Mutating a minibinder against the ribonuclease P protein

A phenylalanine on a target helix, in a site otherwise rich in lysine and arginine, was the most distinctive residue facing this 81-residue minibinder. The target was the protein component of ribonuclease P from Pseudomonadota. All structures and binding outcomes here were computational estimates, and none was measured.

Target sequence: MGDQSPDVDQADHHFRDAYRLRKTDEYSSVFAFKRAIKGRYLIVHFRPNGGDTARLGVVVAKKLARRAVERNRIKRVVREGFRLQRGTLPALDMIVRLHRPLKDATRTSVHEDLSGLLRRLPG

Starting binder: EDERLYRLFQGFFEIHLDDILYYLNEDDDGDDEDDEDDYERLRAFIADIVDDFFDDIDDFSDDDIEVFVDLAIQLLAELLQ

Predicted structure:
């Protein structure tokens, strides 16, 4: 009867990895499906995954956000928007990417763009 | 397998082709001083795009970057003939 404490943090960490695209095969499958929807700043590439939950990959090209802190900020906003909506999303693997510079965009603008795109996903 | 990596490359190339072509046009100022430097700049540009684009993929290696750079150069040469 070991010292079993309910480790919610450990479950949350595994939970994050389970909802993140992490392998070349996973990214390849999404891009090869060739379905995408385009927002003001973001594009969402997606593919049905046959599972129970949505999964997310995020890419931000250096040409569109040259500073690493900017790219990480964008990725954080996208990941948080995904997490807040994940329970209502269809079972799609998706890759979210930036397609235009964020010169005057705010964190709220990117969040709103993502939310609109996620509502447009099929299913 | 080569099929899976090539399909990932095709997705990457379709997404970034416009950026790569824009770089080529912007960098081509008619200066014939050193075409080898232009080639190495192009390779570095593509490598940077590949590395940055796939920075969250756990099993994407530096060797895979070089494969993608080589494939991109080959396809650009065929496309621009």

The binder's first helix lay across that phenylalanine, target F31, while its second helix and the following loop set aspartates against target K62, R71, K75, R79 and R20.

Candidate 1 combined G11F and I57F. Binder G11, in helix 1, had grazed target F31, and loop residue I57 had rested against target K23, T24 and Y27. The calculation disfavored the pair. No reliable binding pose emerged, so crowding by either new ring was only a possible explanation.

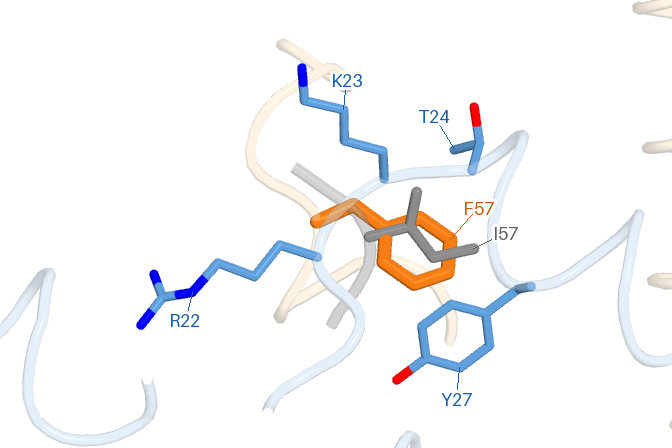
Binder I57F near target R22, K23, T24 and Y27, with the old side chain gray, the new one orange and target residues blue. Throughout, dashed lines are the polar contacts of just the one model drawn; the text goes by what most predictions agree on, which may be fewer bonds.

Candidate 2 carried R4V, D19V and D58S. In helix 1, R4 had formed a salt bridge with target D25, and D19 had brushed target K63. Loop residue D58 had paired with target R20 and hydrogen-bonded to R22, backbone to backbone. Predicted binding was reduced. The complex was too uncertain to interpret, though lost charge pairing may have contributed.

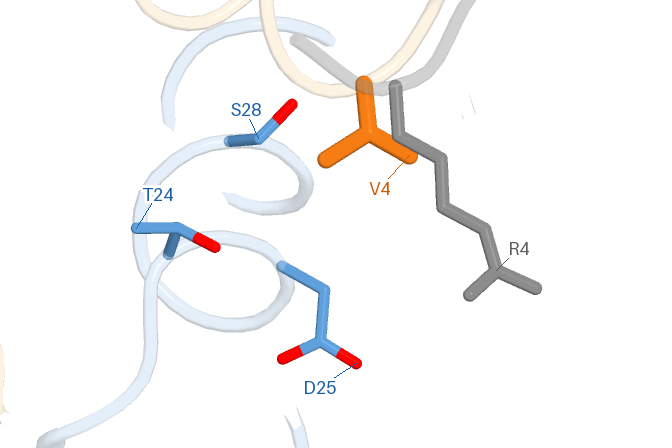
Binder R4V beside target T24, D25 and S28.

Candidate 3 introduced E1D at the binder's free N-terminus and Y22D in helix 1, where the tyrosine had leaned on target K63. Predicted binding was essentially unchanged, and the starting design remained the running best. D1 stayed clear of the target and D22 only grazed K63, apparently gaining little from the opposite charge.

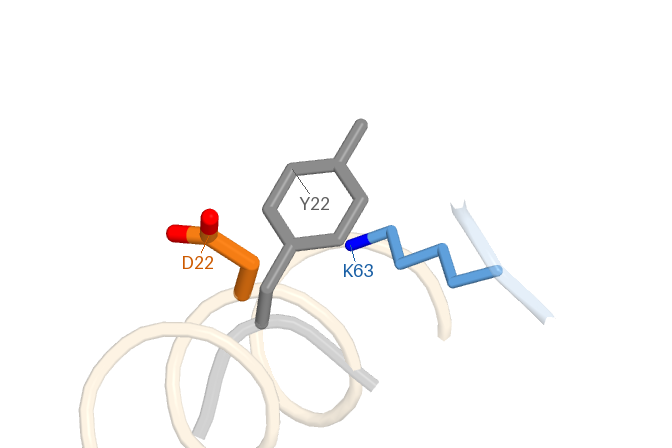
Binder Y22D beside target K63.

Candidate 4 made R7K, G11A and D37E. Binder R7 and G11 had lightly touched target S28 and F31, respectively, while D37 in helix 2 had no lasting contact. The modelled interface improved, and this became the running best. A11 now packed against F31, the contacts at positions 7 and 37 were as before, and binder D19 gained a salt bridge to target K63. Alanine plausibly filled a small gap and steadied the helix, although its contribution was not isolated.

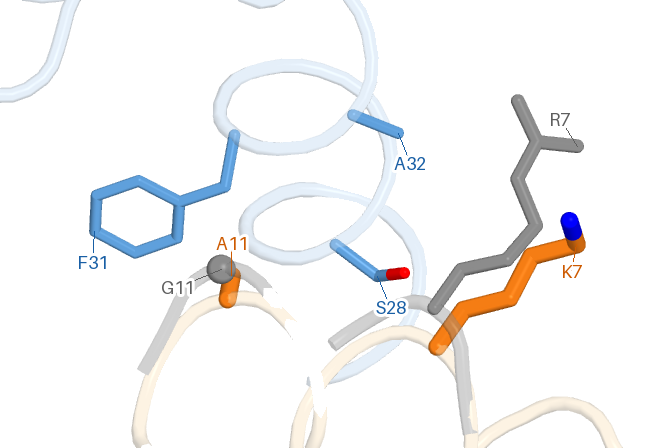
Binder R7K and G11A with target S28, F31 and A32.

Candidate 5 brought together D19E, D52E and I57R. Binder D19 had paired with target K63, and I57 had lain against target K23, T24 and Y27. D52, in helix 2, had contacted target A61 and K62 and formed a salt bridge with R71. The result was far inferior by the score, with no dependable pose. Arginine may have been repelled near K23, or the longer acids may have fitted poorly.

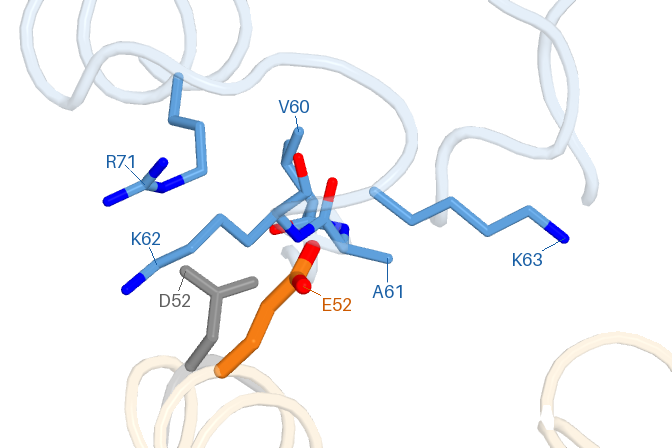
Binder D52E, laid onto the earlier design's pose, with target V60, A61, K62, K63 and R71.

Candidate 6 paired L8E with F53Y. L8 in helix 1 had nestled among target T24, Y27, S28 and F31, and F53 in helix 2 had touched target F31 and V59. This design was predicted to bind much worse and could not be placed reliably. Burying a carboxylate or hydroxyl without a partner is costly, which could have implicated either mutation.

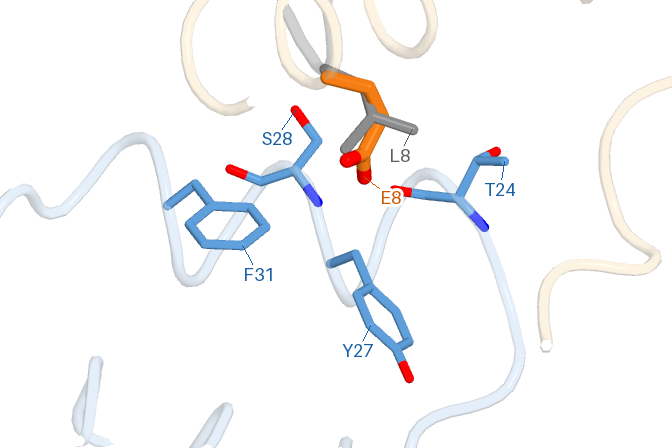
Binder L8E, overlaid on the earlier design's pose, with target T24, Y27, S28 and F31.

Candidate 7 used L8Q and D52E, replacing the leucine beside target Y27 and F31 and the aspartate paired with target R71. The modelled interface deteriorated sharply, leaving no trustworthy pose. Even a neutral polar group may have suited the aromatic patch poorly, but D52E could also have been responsible.

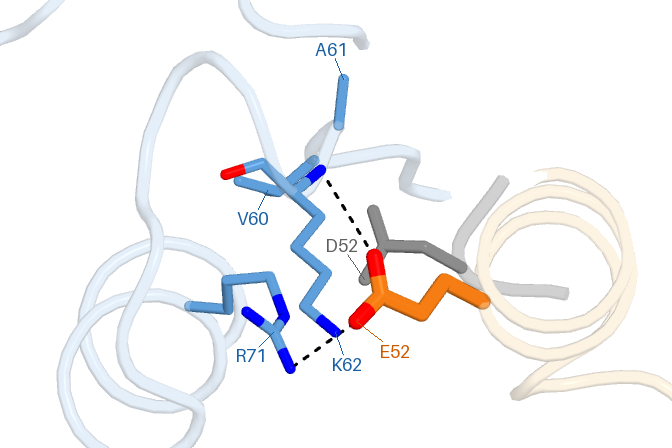
Binder D52E near target V60, A61, K62 and R71.

Candidate 8 was the single mutation I49N, at a helix 2 position without steady target contact. It was strongly disfavored by the calculation, and its placement was uncertain. Interface contacts did not explain this; perhaps isoleucine had supported the binder's own helical packing.

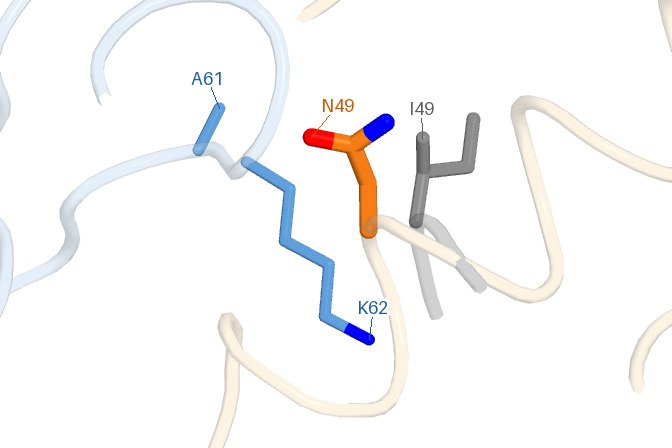
Binder I49N near target A61 and K62.

Candidate 9 applied Y22D alone to the running best, in which Y22 had no persistent target contact. Predicted binding was greatly improved, and the mutation was carried forward. D22 formed a salt bridge with target K63, although binder L8 and D59 stopped packing against target T24, and D52 lost a hydrogen bond to the backbone of target K62. The new charge pair was the likely benefit. It had not formed in candidate 3, suggesting that it depended on the surrounding sequence.

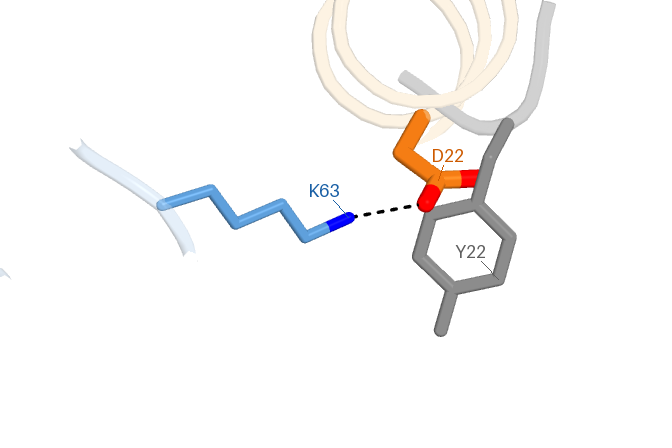
Binder Y22D with target K63.

Candidate 10 contained F53I and I57L. Binder F53 had by then settled along target V59, V60 and A61, with I57 still against target K23, T24 and Y27. The calculation heavily disfavored the pair and gave no convincing pose. Both replacements were hydrophobic, so shape probably mattered at one or both positions.

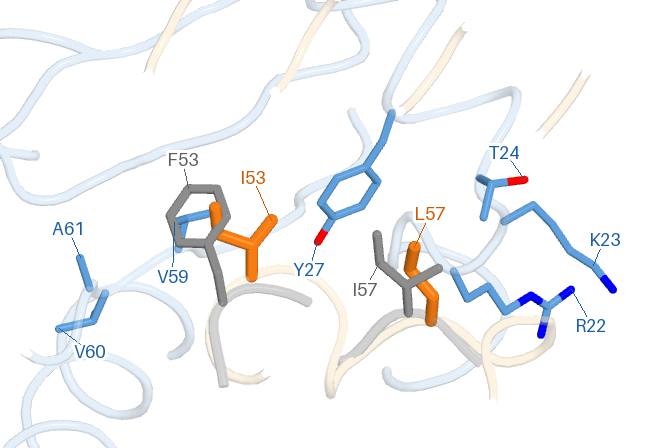
Binder I57L and F53I with target R22, K23, T24, Y27, V59, V60 and A61.

Candidate 11 joined L8F to D22V. Binder L8 had packed against target Y27, S28 and F31, and D22 had paired with target K63. Predicted binding fell steeply, and no pose was credible. Valine could not keep the salt bridge, and phenylalanine may have been too bulky for the leucine's niche.

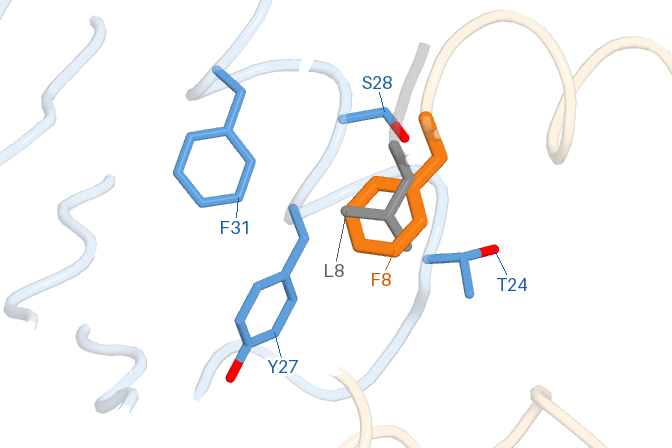
Binder L8F among target T24, Y27, S28 and F31.

Candidate 12 made R4A and D38R. Binder R4 had formed a salt bridge with target D25 and a backbone hydrogen bond to S28, whereas D38 in helix 2 had no regular target partner. The design was superior by the score and became the running best. A4 kept the packing against D25 and the backbone bond, while R38 made no steady contact. The salt bridge thus seemed dispensable, but the contacts did not explain the gain.

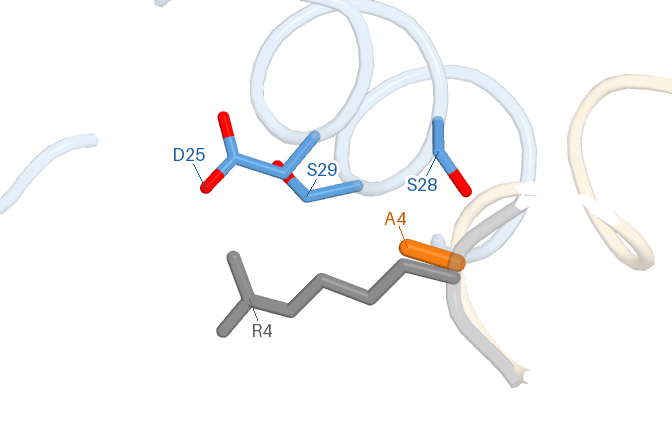
Binder R4A beside target D25, S28 and S29.

Candidate 13 combined E33Y in a binder loop with I46V and I49N in helix 2. Only I49 had reached the target, just brushing K62. It was predicted to bind far worse. None of the new residues held a target contact, so disturbed packing within the binder was one possible cause.

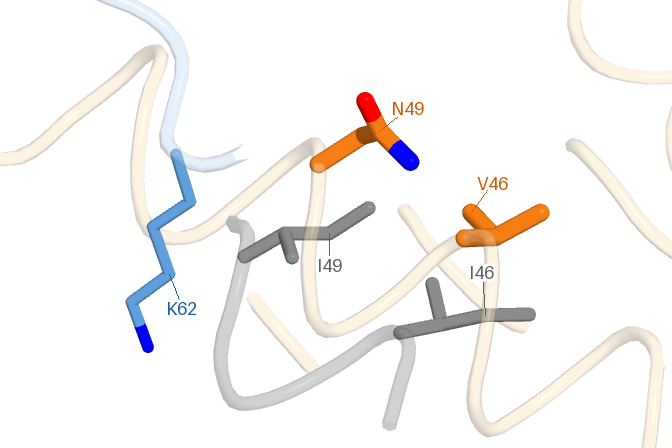
Binder I49N and I46V near target K62.

Candidate 14 carried D29R, I49N and D52A. Loop residue D29 had no stable target contact, I49 had grazed target K62, and D52 had touched K62 and paired with target R71. Predicted binding stayed about level, and the running best was retained. R29 remained free, N49 skimmed target K62 and K63, and A52 still touched K62 but lost the salt bridge. Elsewhere, binder E14 and D19 gained salt bridges to target K34 and K63, respectively, and D48 packed against K62. These may have compensated, and any cost of I49N evidently depended on context.

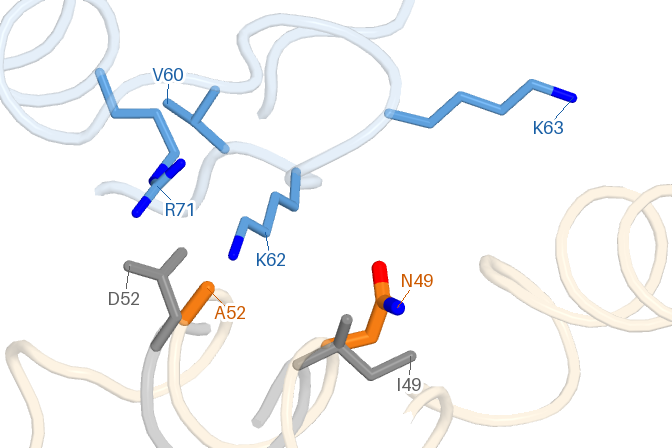
Binder D52A and I49N with target V60, K62, K63 and R71.

Candidate 15 put R43Y and I49N into helix 2, where R43 had not engaged the target and I49 had only skimmed target K62. The modelled interface deteriorated markedly. Contacts at both positions were unchanged and offered no explanation, again hinting at an effect within the binder.

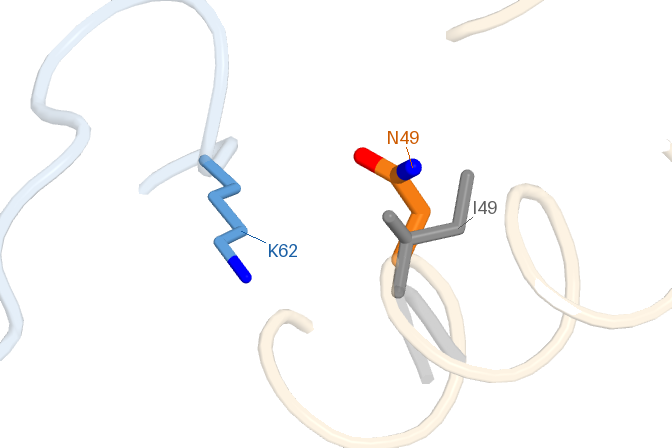
Binder I49N beside target K62.

Candidate 16 made A4R and F60I. Binder A4 had contacted target D25 and S28, and loop residue F60 had lightly touched target T24. It proved far inferior by the score and lacked a reliable pose. Earlier designs had accommodated R4, which cast some suspicion on F60I, though the two effects were not separated.

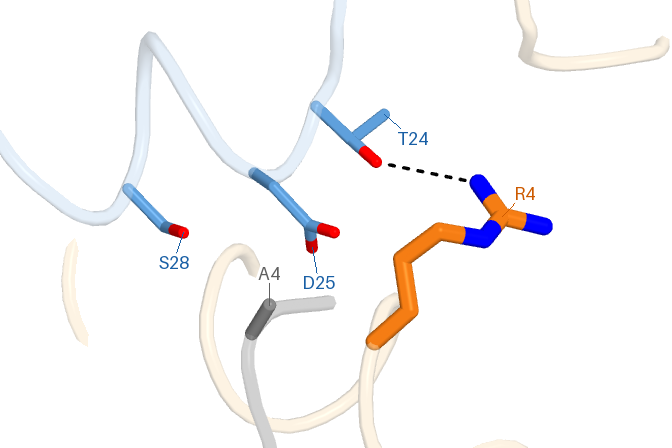
Binder A4R near target T24, D25 and S28.

The overall best was candidate 12, carrying R4A, R7K, G11A, Y22D, D37E and D38R. It was predicted to bind far better than the starting design, with a confidently modelled interface.

Final binder: EDEALYKLFQAFFEIHLDDILDYLNEDDDGDDEDDEERYERLRAFIADIVDDFFDDIDDFSDDDIEVFVDLAIQLLAELLQ

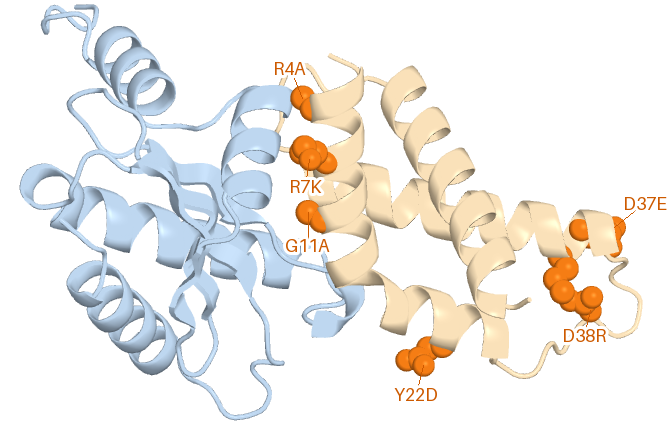
The final complex, with the target pale blue, the binder pale orange and side chains that differ from the start as orange spheres.

Against this target, the predictions favored a closely fitted hydrophobic center. Binder L8, a small A11 and I15 covered target F31, aromatic F53 lay along target V59 to A61, and branched I57 met target K23, T24 and Y27. Around these they favored acids: binder D22 for target K63, D48 for K62, D56 for K75 and R79, and D58 for R20 and R22. Binder D52 paired with target R71 but was replaceable by alanine in one combination, and alanine sufficed at binder position 4.

The calculation disfavored designs with polar or bulkier residues at binder position 8, or with replacements for F53, I57 or F60, although all that evidence came from combined mutations. It also usually disfavored asparagine at binder position 49, arguing for keeping that isoleucine even though it scarcely reached the target.